# Antibody recognition of 6-carboxy-5,6,7,8-tetrahydropterin synthase

The target was 6-carboxy-5,6,7,8-tetrahydropterin synthase from Bacteroidota, whose residues carry no prefix here: MAVRVIRKAYFNSAHRLYKKGWSDERNLDVFGKCSYPNFHGHNYTLELSVTGEVDLETGYVIDLKKLEMLIQSCVIEKLDHKNLNLDVPELSGKVPTVENVSIMIYEQIKPHFKDKNIQVTLHETNKNTAIYPAVL

The starting antibody Fv, with heavy (H:) and light (L:) chains each numbered sequentially, was: VH: QVQLVQSGAEVVKPGASVKVSCKASGYTFQLYTIHWVRQAPGQGLEWIGSIDILFDDTNYAQKFQGRATLTVDTSISTAYMELSRLRSDDTAVYYCTRGPPAYIEVPEVWGKGTTVTVSS VL: DIVMTQTPLSLSVTPGQPASISCKSSQSLLSSFGNSNLSWYLQKPGQSPQSLIYKASFRFSGVPDRFSGSGSGTDFTLKISRVEAEDVGVYYCGQSYELPLTFGSGTKVEIK

All structures and effects on binding were computed, and none was measured by experiment.

## The heavy-chain loops at His112 and Glu90

When H:Asp52 to Phe was introduced into CDR-H2 of the starting design, predicted binding was greatly weakened. The aspartate had hydrogen-bonded to His112, whereas the phenyl ring only lay against it. H:Leu54 also lost contact with Leu70, and H:Phe55 with His112, suggesting that the bulky ring both removed a polar anchor and displaced its neighbors.

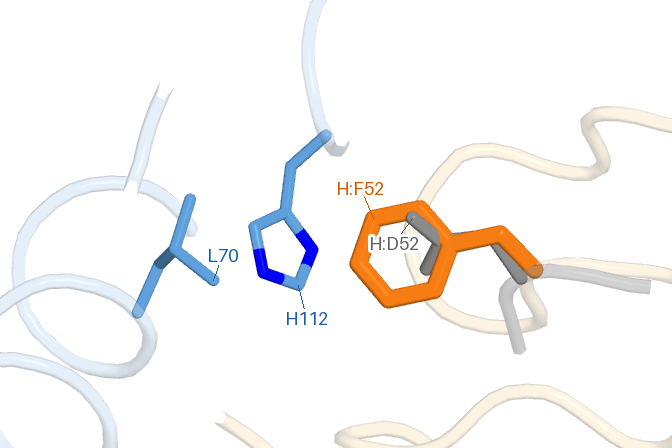
H:Asp52 to Phe near Leu70 and His112, with the old side chain gray, the new one orange and target residues blue. Dashes in these pictures mark polar contacts in a single prediction; a bond that most other predictions lack is treated as absent in the text.

The variant H:Tyr103 to Thr, in CDR-H3, gave a large loss of predicted affinity. Tyrosine had rested against Glu90 and hydrogen-bonded to it. With threonine the complex could not be modelled reliably, so the new contacts were unknown, although its hydroxyl would have had far less reach.

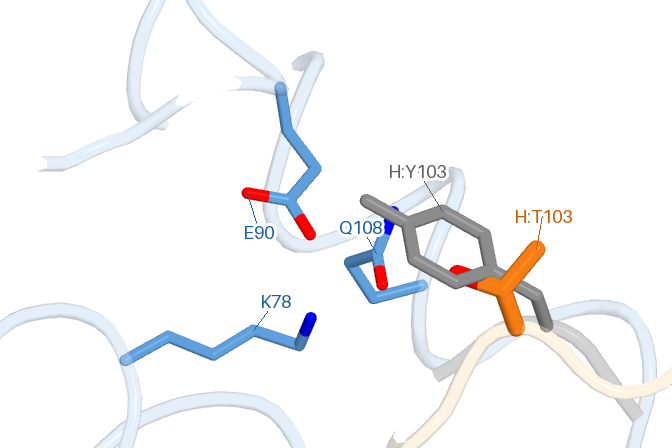
H:Tyr103 to Thr, with Lys78, Glu90 and Gln108.

For H:Asp57 to Asn, in CDR-H2, the predicted result was an improvement, and this variant became the current lead. A salt bridge with Lys114 gave way to a hydrogen bond with the His112 backbone. An amide can donate a hydrogen bond where a carboxylate cannot, and a link to the main chain may have been worth more than an ion pair with a flexible lysine.

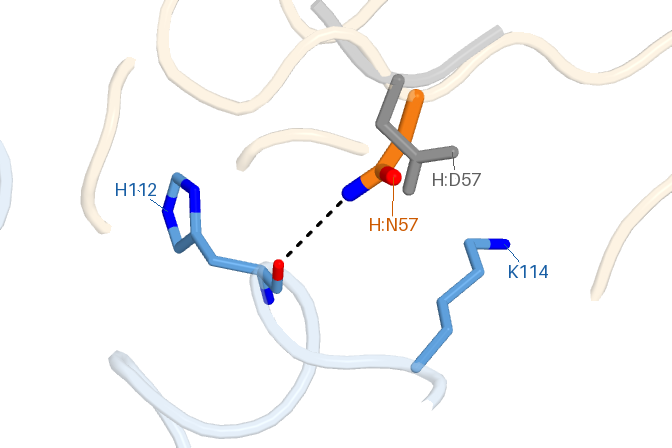
H:Asp57 to Asn, with His112 and Lys114.

## The surface around Glu90 and Lys94

With L:Gly34 to Tyr placed in CDR-L1 of the current lead, modelled binding was weakened. Both residues merely grazed Lys94, so the contacts did not explain the loss. The loop may have relied on the backbone freedom of glycine.

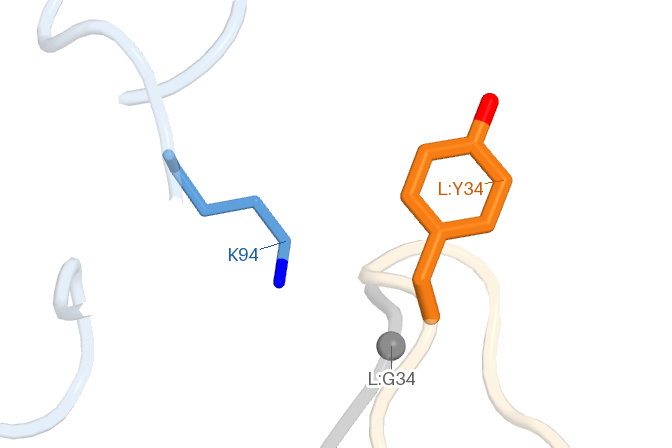
L:Gly34 to Tyr, with Lys94.

The framework variant L:Tyr54 to Trp showed a steep fall in predicted affinity. Tyrosine had made no consistent contact with the target, whereas tryptophan packed against Glu90, and H:Tyr103 acquired a hydrogen bond and packing with Gln108. The larger ring may have disturbed the seating of CDR-H3; in any case, added contacts did not make a better design.

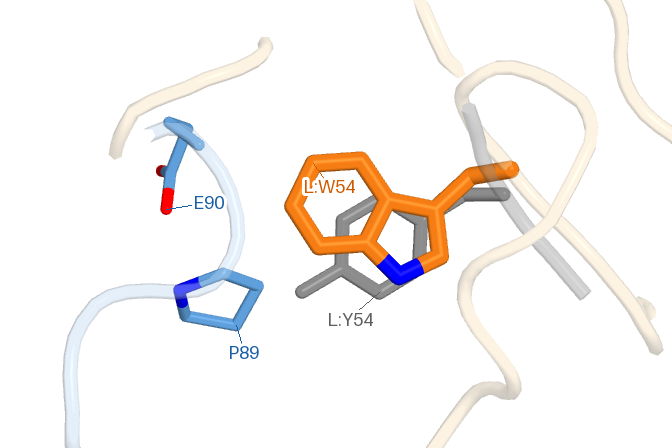
L:Tyr54 to Trp, with Pro89 and Glu90.

H:Tyr103 to Ser amounted to a major setback in the predictions. The hydrogen bond to Glu90 disappeared and serine only brushed Gln108. New packing of H:Ala102 on Cys74 and L:Phe58 on Ser92 did not compensate. Taken with the threonine variant, this suggested that a hydroxyl alone was insufficient without the length and surface of the ring.

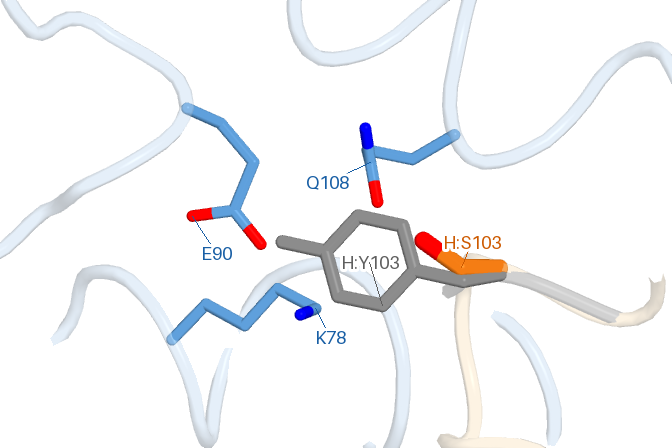
H:Tyr103 to Ser, with Lys78, Glu90 and Gln108.

## CDR-L1 against Leu91 and Ile103

When L:Phe33 to Ile was introduced, predicted binding improved, and the substitution joined H:Asn57 in the current lead. Phenylalanine had packed against Leu91, Lys94, Asn100, Ile103 and Met104, with a backbone hydrogen bond to Lys94. Isoleucine kept Leu91, Asn100 and Ile103, and both its remaining packing and its backbone bond moved to Glu107.

Nearby, L:Ser32 now bonded to Glu107 through its backbone instead of its side chain, and L:Asn35 gained a hydrogen bond to the Glu90 backbone. The more compact hydrophobic residue apparently let the whole loop settle into better polar contacts.

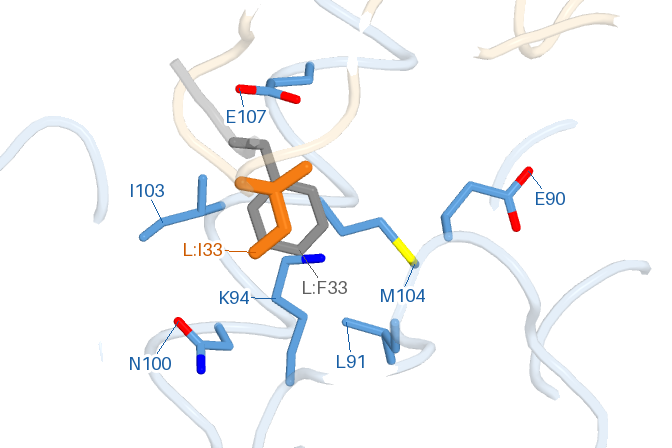
L:Phe33 to Ile, with Glu90, Leu91, Lys94, Asn100, Ile103, Met104 and Glu107.

The variant L:Ile33 to Val brought a large drop in computed affinity. Shorter by one carbon, valine still touched Ile103 and Glu107 but lost Leu91, Asn100 and the backbone bond to Glu107. The bond from L:Asn35 to Glu90 and the packing of H:Ala102 on Lys78 also vanished. The site thus seemed sharply selective for size, with isoleucine just long enough to span it.

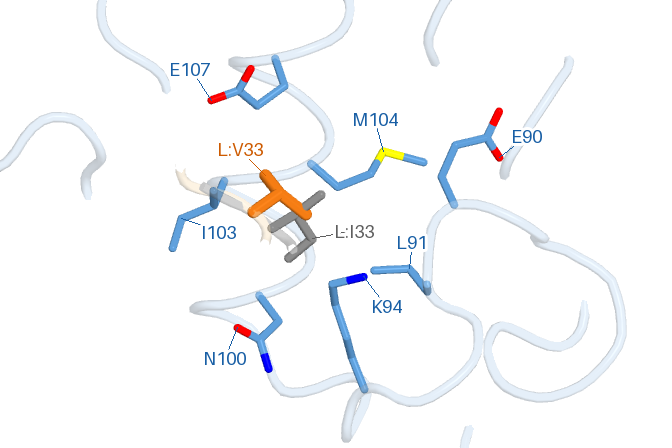
L:Ile33 to Val, with Leu91, Asn100, Ile103, Glu107 and neighboring target residues.

## The Lys66 helix, the Lys114 loop and the framework

For H:Leu54 to Phe, in CDR-H2, the prediction was a severe setback. Leucine had lain across Lys66, Met69 and Leu70 on a target helix and formed a backbone hydrogen bond to Lys66. The variant yielded no trustworthy bound arrangement, so crowding by the rigid ring was only a possible cause.

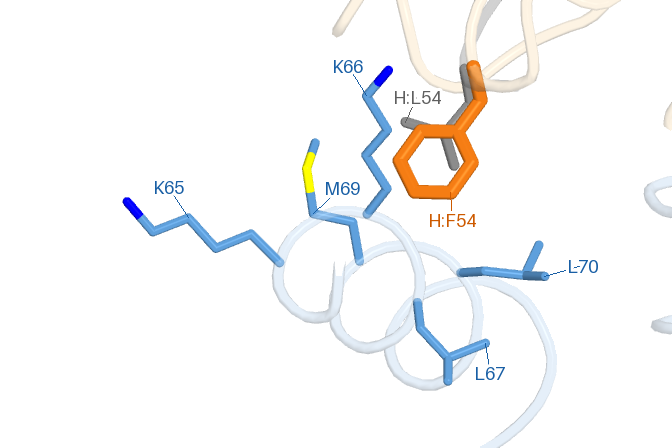
H:Leu54 to Phe, superposed on the earlier design's pose, with Lys65, Lys66, Leu67, Met69 and Leu70.

Introducing H:Asn59 to Asp into the same loop left predicted binding essentially unchanged, and the current lead was retained. A glancing contact with Lys114 became a salt bridge. As at H:57, pairing with this lysine brought no evident advantage, perhaps because the attraction was offset by the cost of stripping water from the charges.

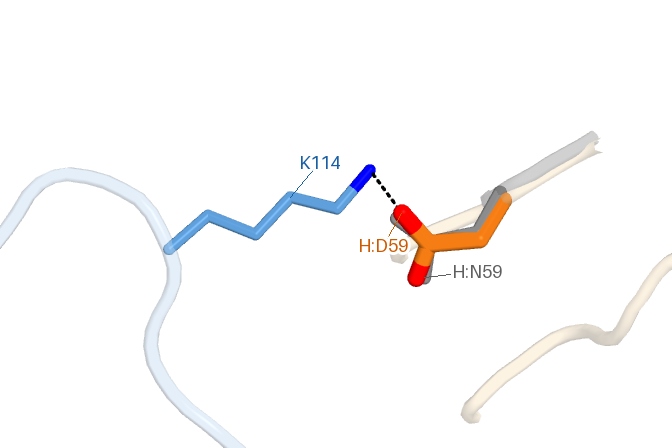
H:Asn59 to Asp, with Lys114.

The variant L:Tyr54 to Val lost a great deal of predicted affinity. In the current lead tyrosine lightly touched Glu90; valine had no persistent target contact, while H:Asn57 gained packing on Lys114. These small changes did not account for the result. Since both a larger and a smaller residue fared badly, the tyrosine probably supported the neighboring binding loops.

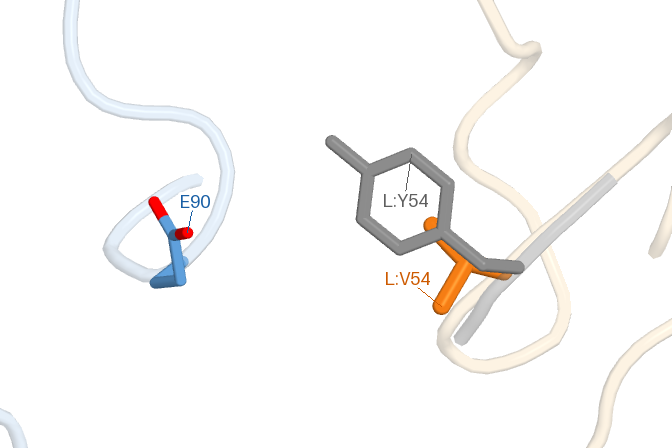
L:Tyr54 to Val, with Glu90.

## Pro111, the Met69 helix and Glu107

H:Glu105 to Tyr, in CDR-H3, was computed to be an improvement and was carried into the current lead. The glutamate had formed a salt bridge with Lys114 in the starting design, but by this stage it only skimmed Pro111. Tyrosine packed against that proline. Aromatic faces stack well on proline rings, and replacing an idle charge with such a contact plausibly explained the gain.

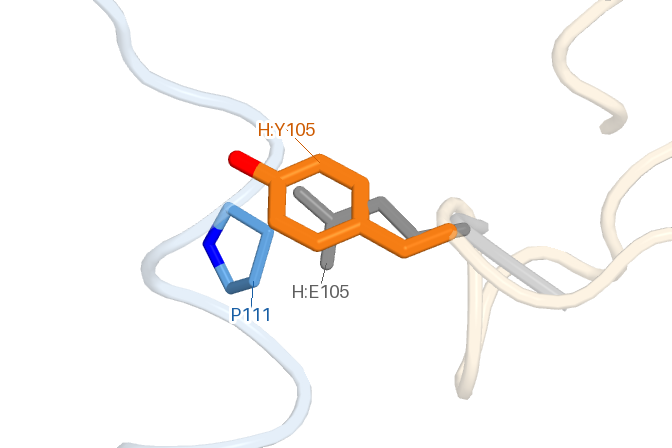
H:Glu105 to Tyr, with Pro111.

When H:Gln30 to Ile was made in CDR-H1, modelled binding stayed about the same, and glutamine was kept. Either side chain rested on Met69. This contact appeared to need only some aliphatic surface, with no reward for greater hydrophobicity.

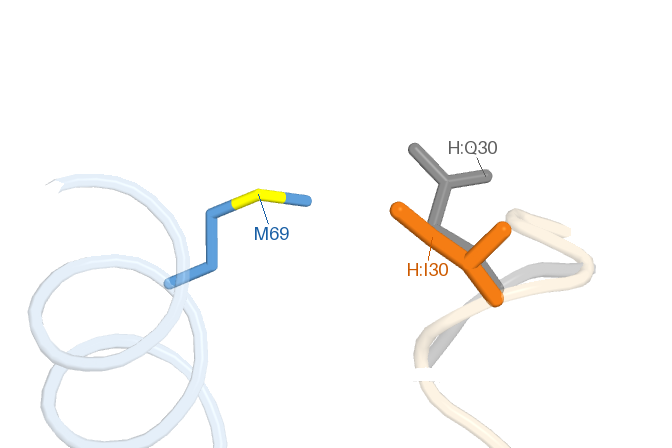
H:Gln30 to Ile, with Met69.

The CDR-H2 variant H:Phe55 to Gln suffered a large predicted loss of affinity. The ring had nestled among Ile62, Lys66, Leu70, His112 and Phe113, bridging the helix and the adjacent loop. No dependable model of the complex emerged with glutamine. A polar amide was presumably a poor filler for this largely nonpolar pocket.

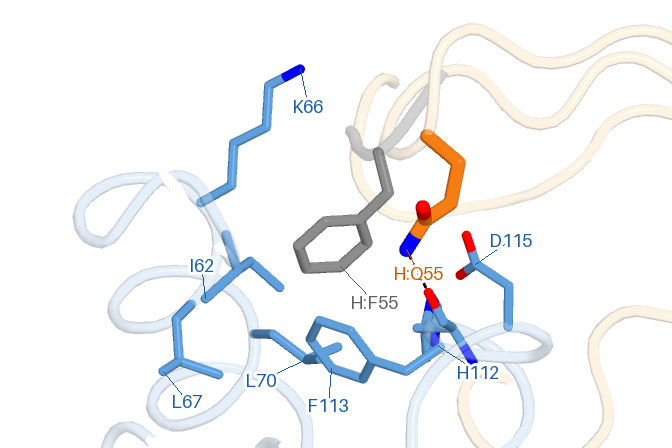
H:Phe55 to Gln, with Ile62, Lys66, Leu67, Leu70, His112, Phe113 and Asp115.

For L:Ser31 to Thr, in CDR-L1, the predicted effect was neutral, and the substitution was not adopted. Both hydroxyls hydrogen-bonded to Glu107, and new packing of L:Lys55 on Glu90 made no appreciable difference. The extra methyl group seemed to be tolerated while the bond was preserved.

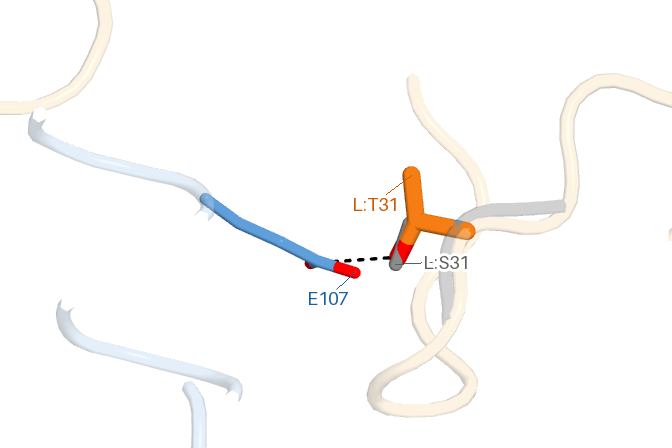
L:Ser31 to Thr, with Glu107.

With H:Leu54 to Val in the current lead, predicted binding was weakened. Valine kept the backbone hydrogen bond and packing at Lys66 but no longer reached Met69 or Leu70. Together with the more damaging phenylalanine, this suggested that leucine offered the reach to cover the helix without excess bulk.

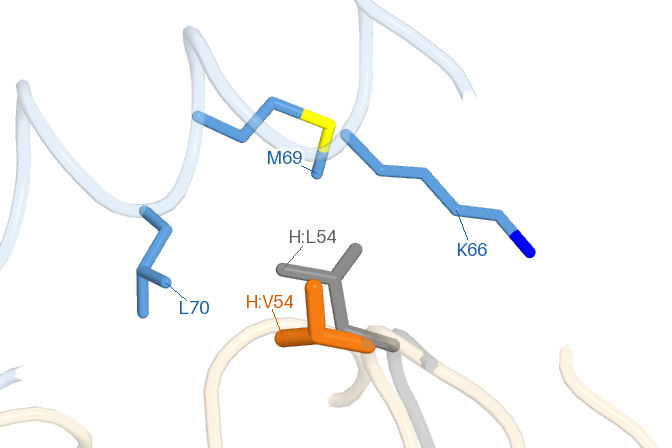
H:Leu54 to Val, with Lys66, Met69 and Leu70.

## The complete interface

The best design combined H:Asp57 to Asn, L:Phe33 to Ile and H:Glu105 to Tyr. It was predicted to bind far better than the starting Fv, and its interface was modelled with confidence.

Its sequence was: VH: QVQLVQSGAEVVKPGASVKVSCKASGYTFQLYTIHWVRQAPGQGLEWIGSIDILFDNTNYAQKFQGRATLTVDTSISTAYMELSRLRSDDTAVYYCTRGPPAYIYVPEVWGKGTTVTVSS VL: DIVMTQTPLSLSVTPGQPASISCKSSQSLLSSIGNSNLSWYLQKPGQSPQSLIYKASFRFSGVPDRFSGSGSGTDFTLKISRVEAEDVGVYYCGQSYELPLTFGSGTKVEIK

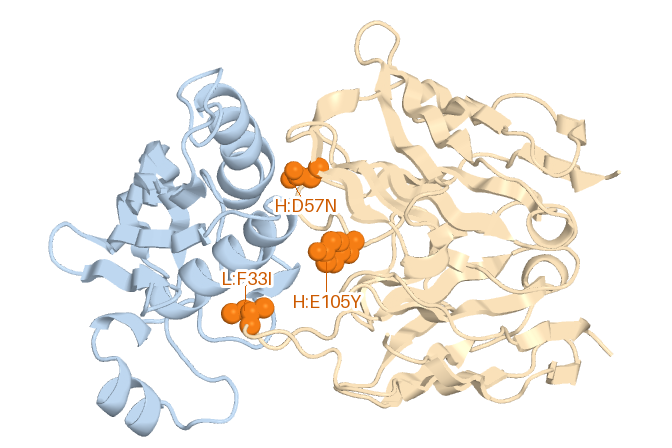
The final complex, with the target pale blue, the binder pale orange and the side chains that differ from the start as orange spheres.

The predictions favored closely fitted nonpolar side chains at the main packing sites: leucine at H:54 across Lys66, Met69 and Leu70, phenylalanine at H:55 beside Ile62 and Phe113, and isoleucine at L:33 against Leu91 and Ile103. They favored tyrosine at H:103 to reach Glu90 and at H:105 to cover Pro111. Around His112 they preferred small polar residues, aspartate at H:52 and asparagine at H:57, while serine or threonine at L:31 served equally for Glu107. H:30 and H:59 tolerated the alternatives tried.

The predictions disfavored shortening H:54, H:103 or L:33, placing a phenyl ring at H:52 or H:54, and making H:55 polar, and they offered no reward for salt bridges to Lys114. They also favored leaving L:Gly34 and L:Tyr54 in place, although neither made much direct contact with the target.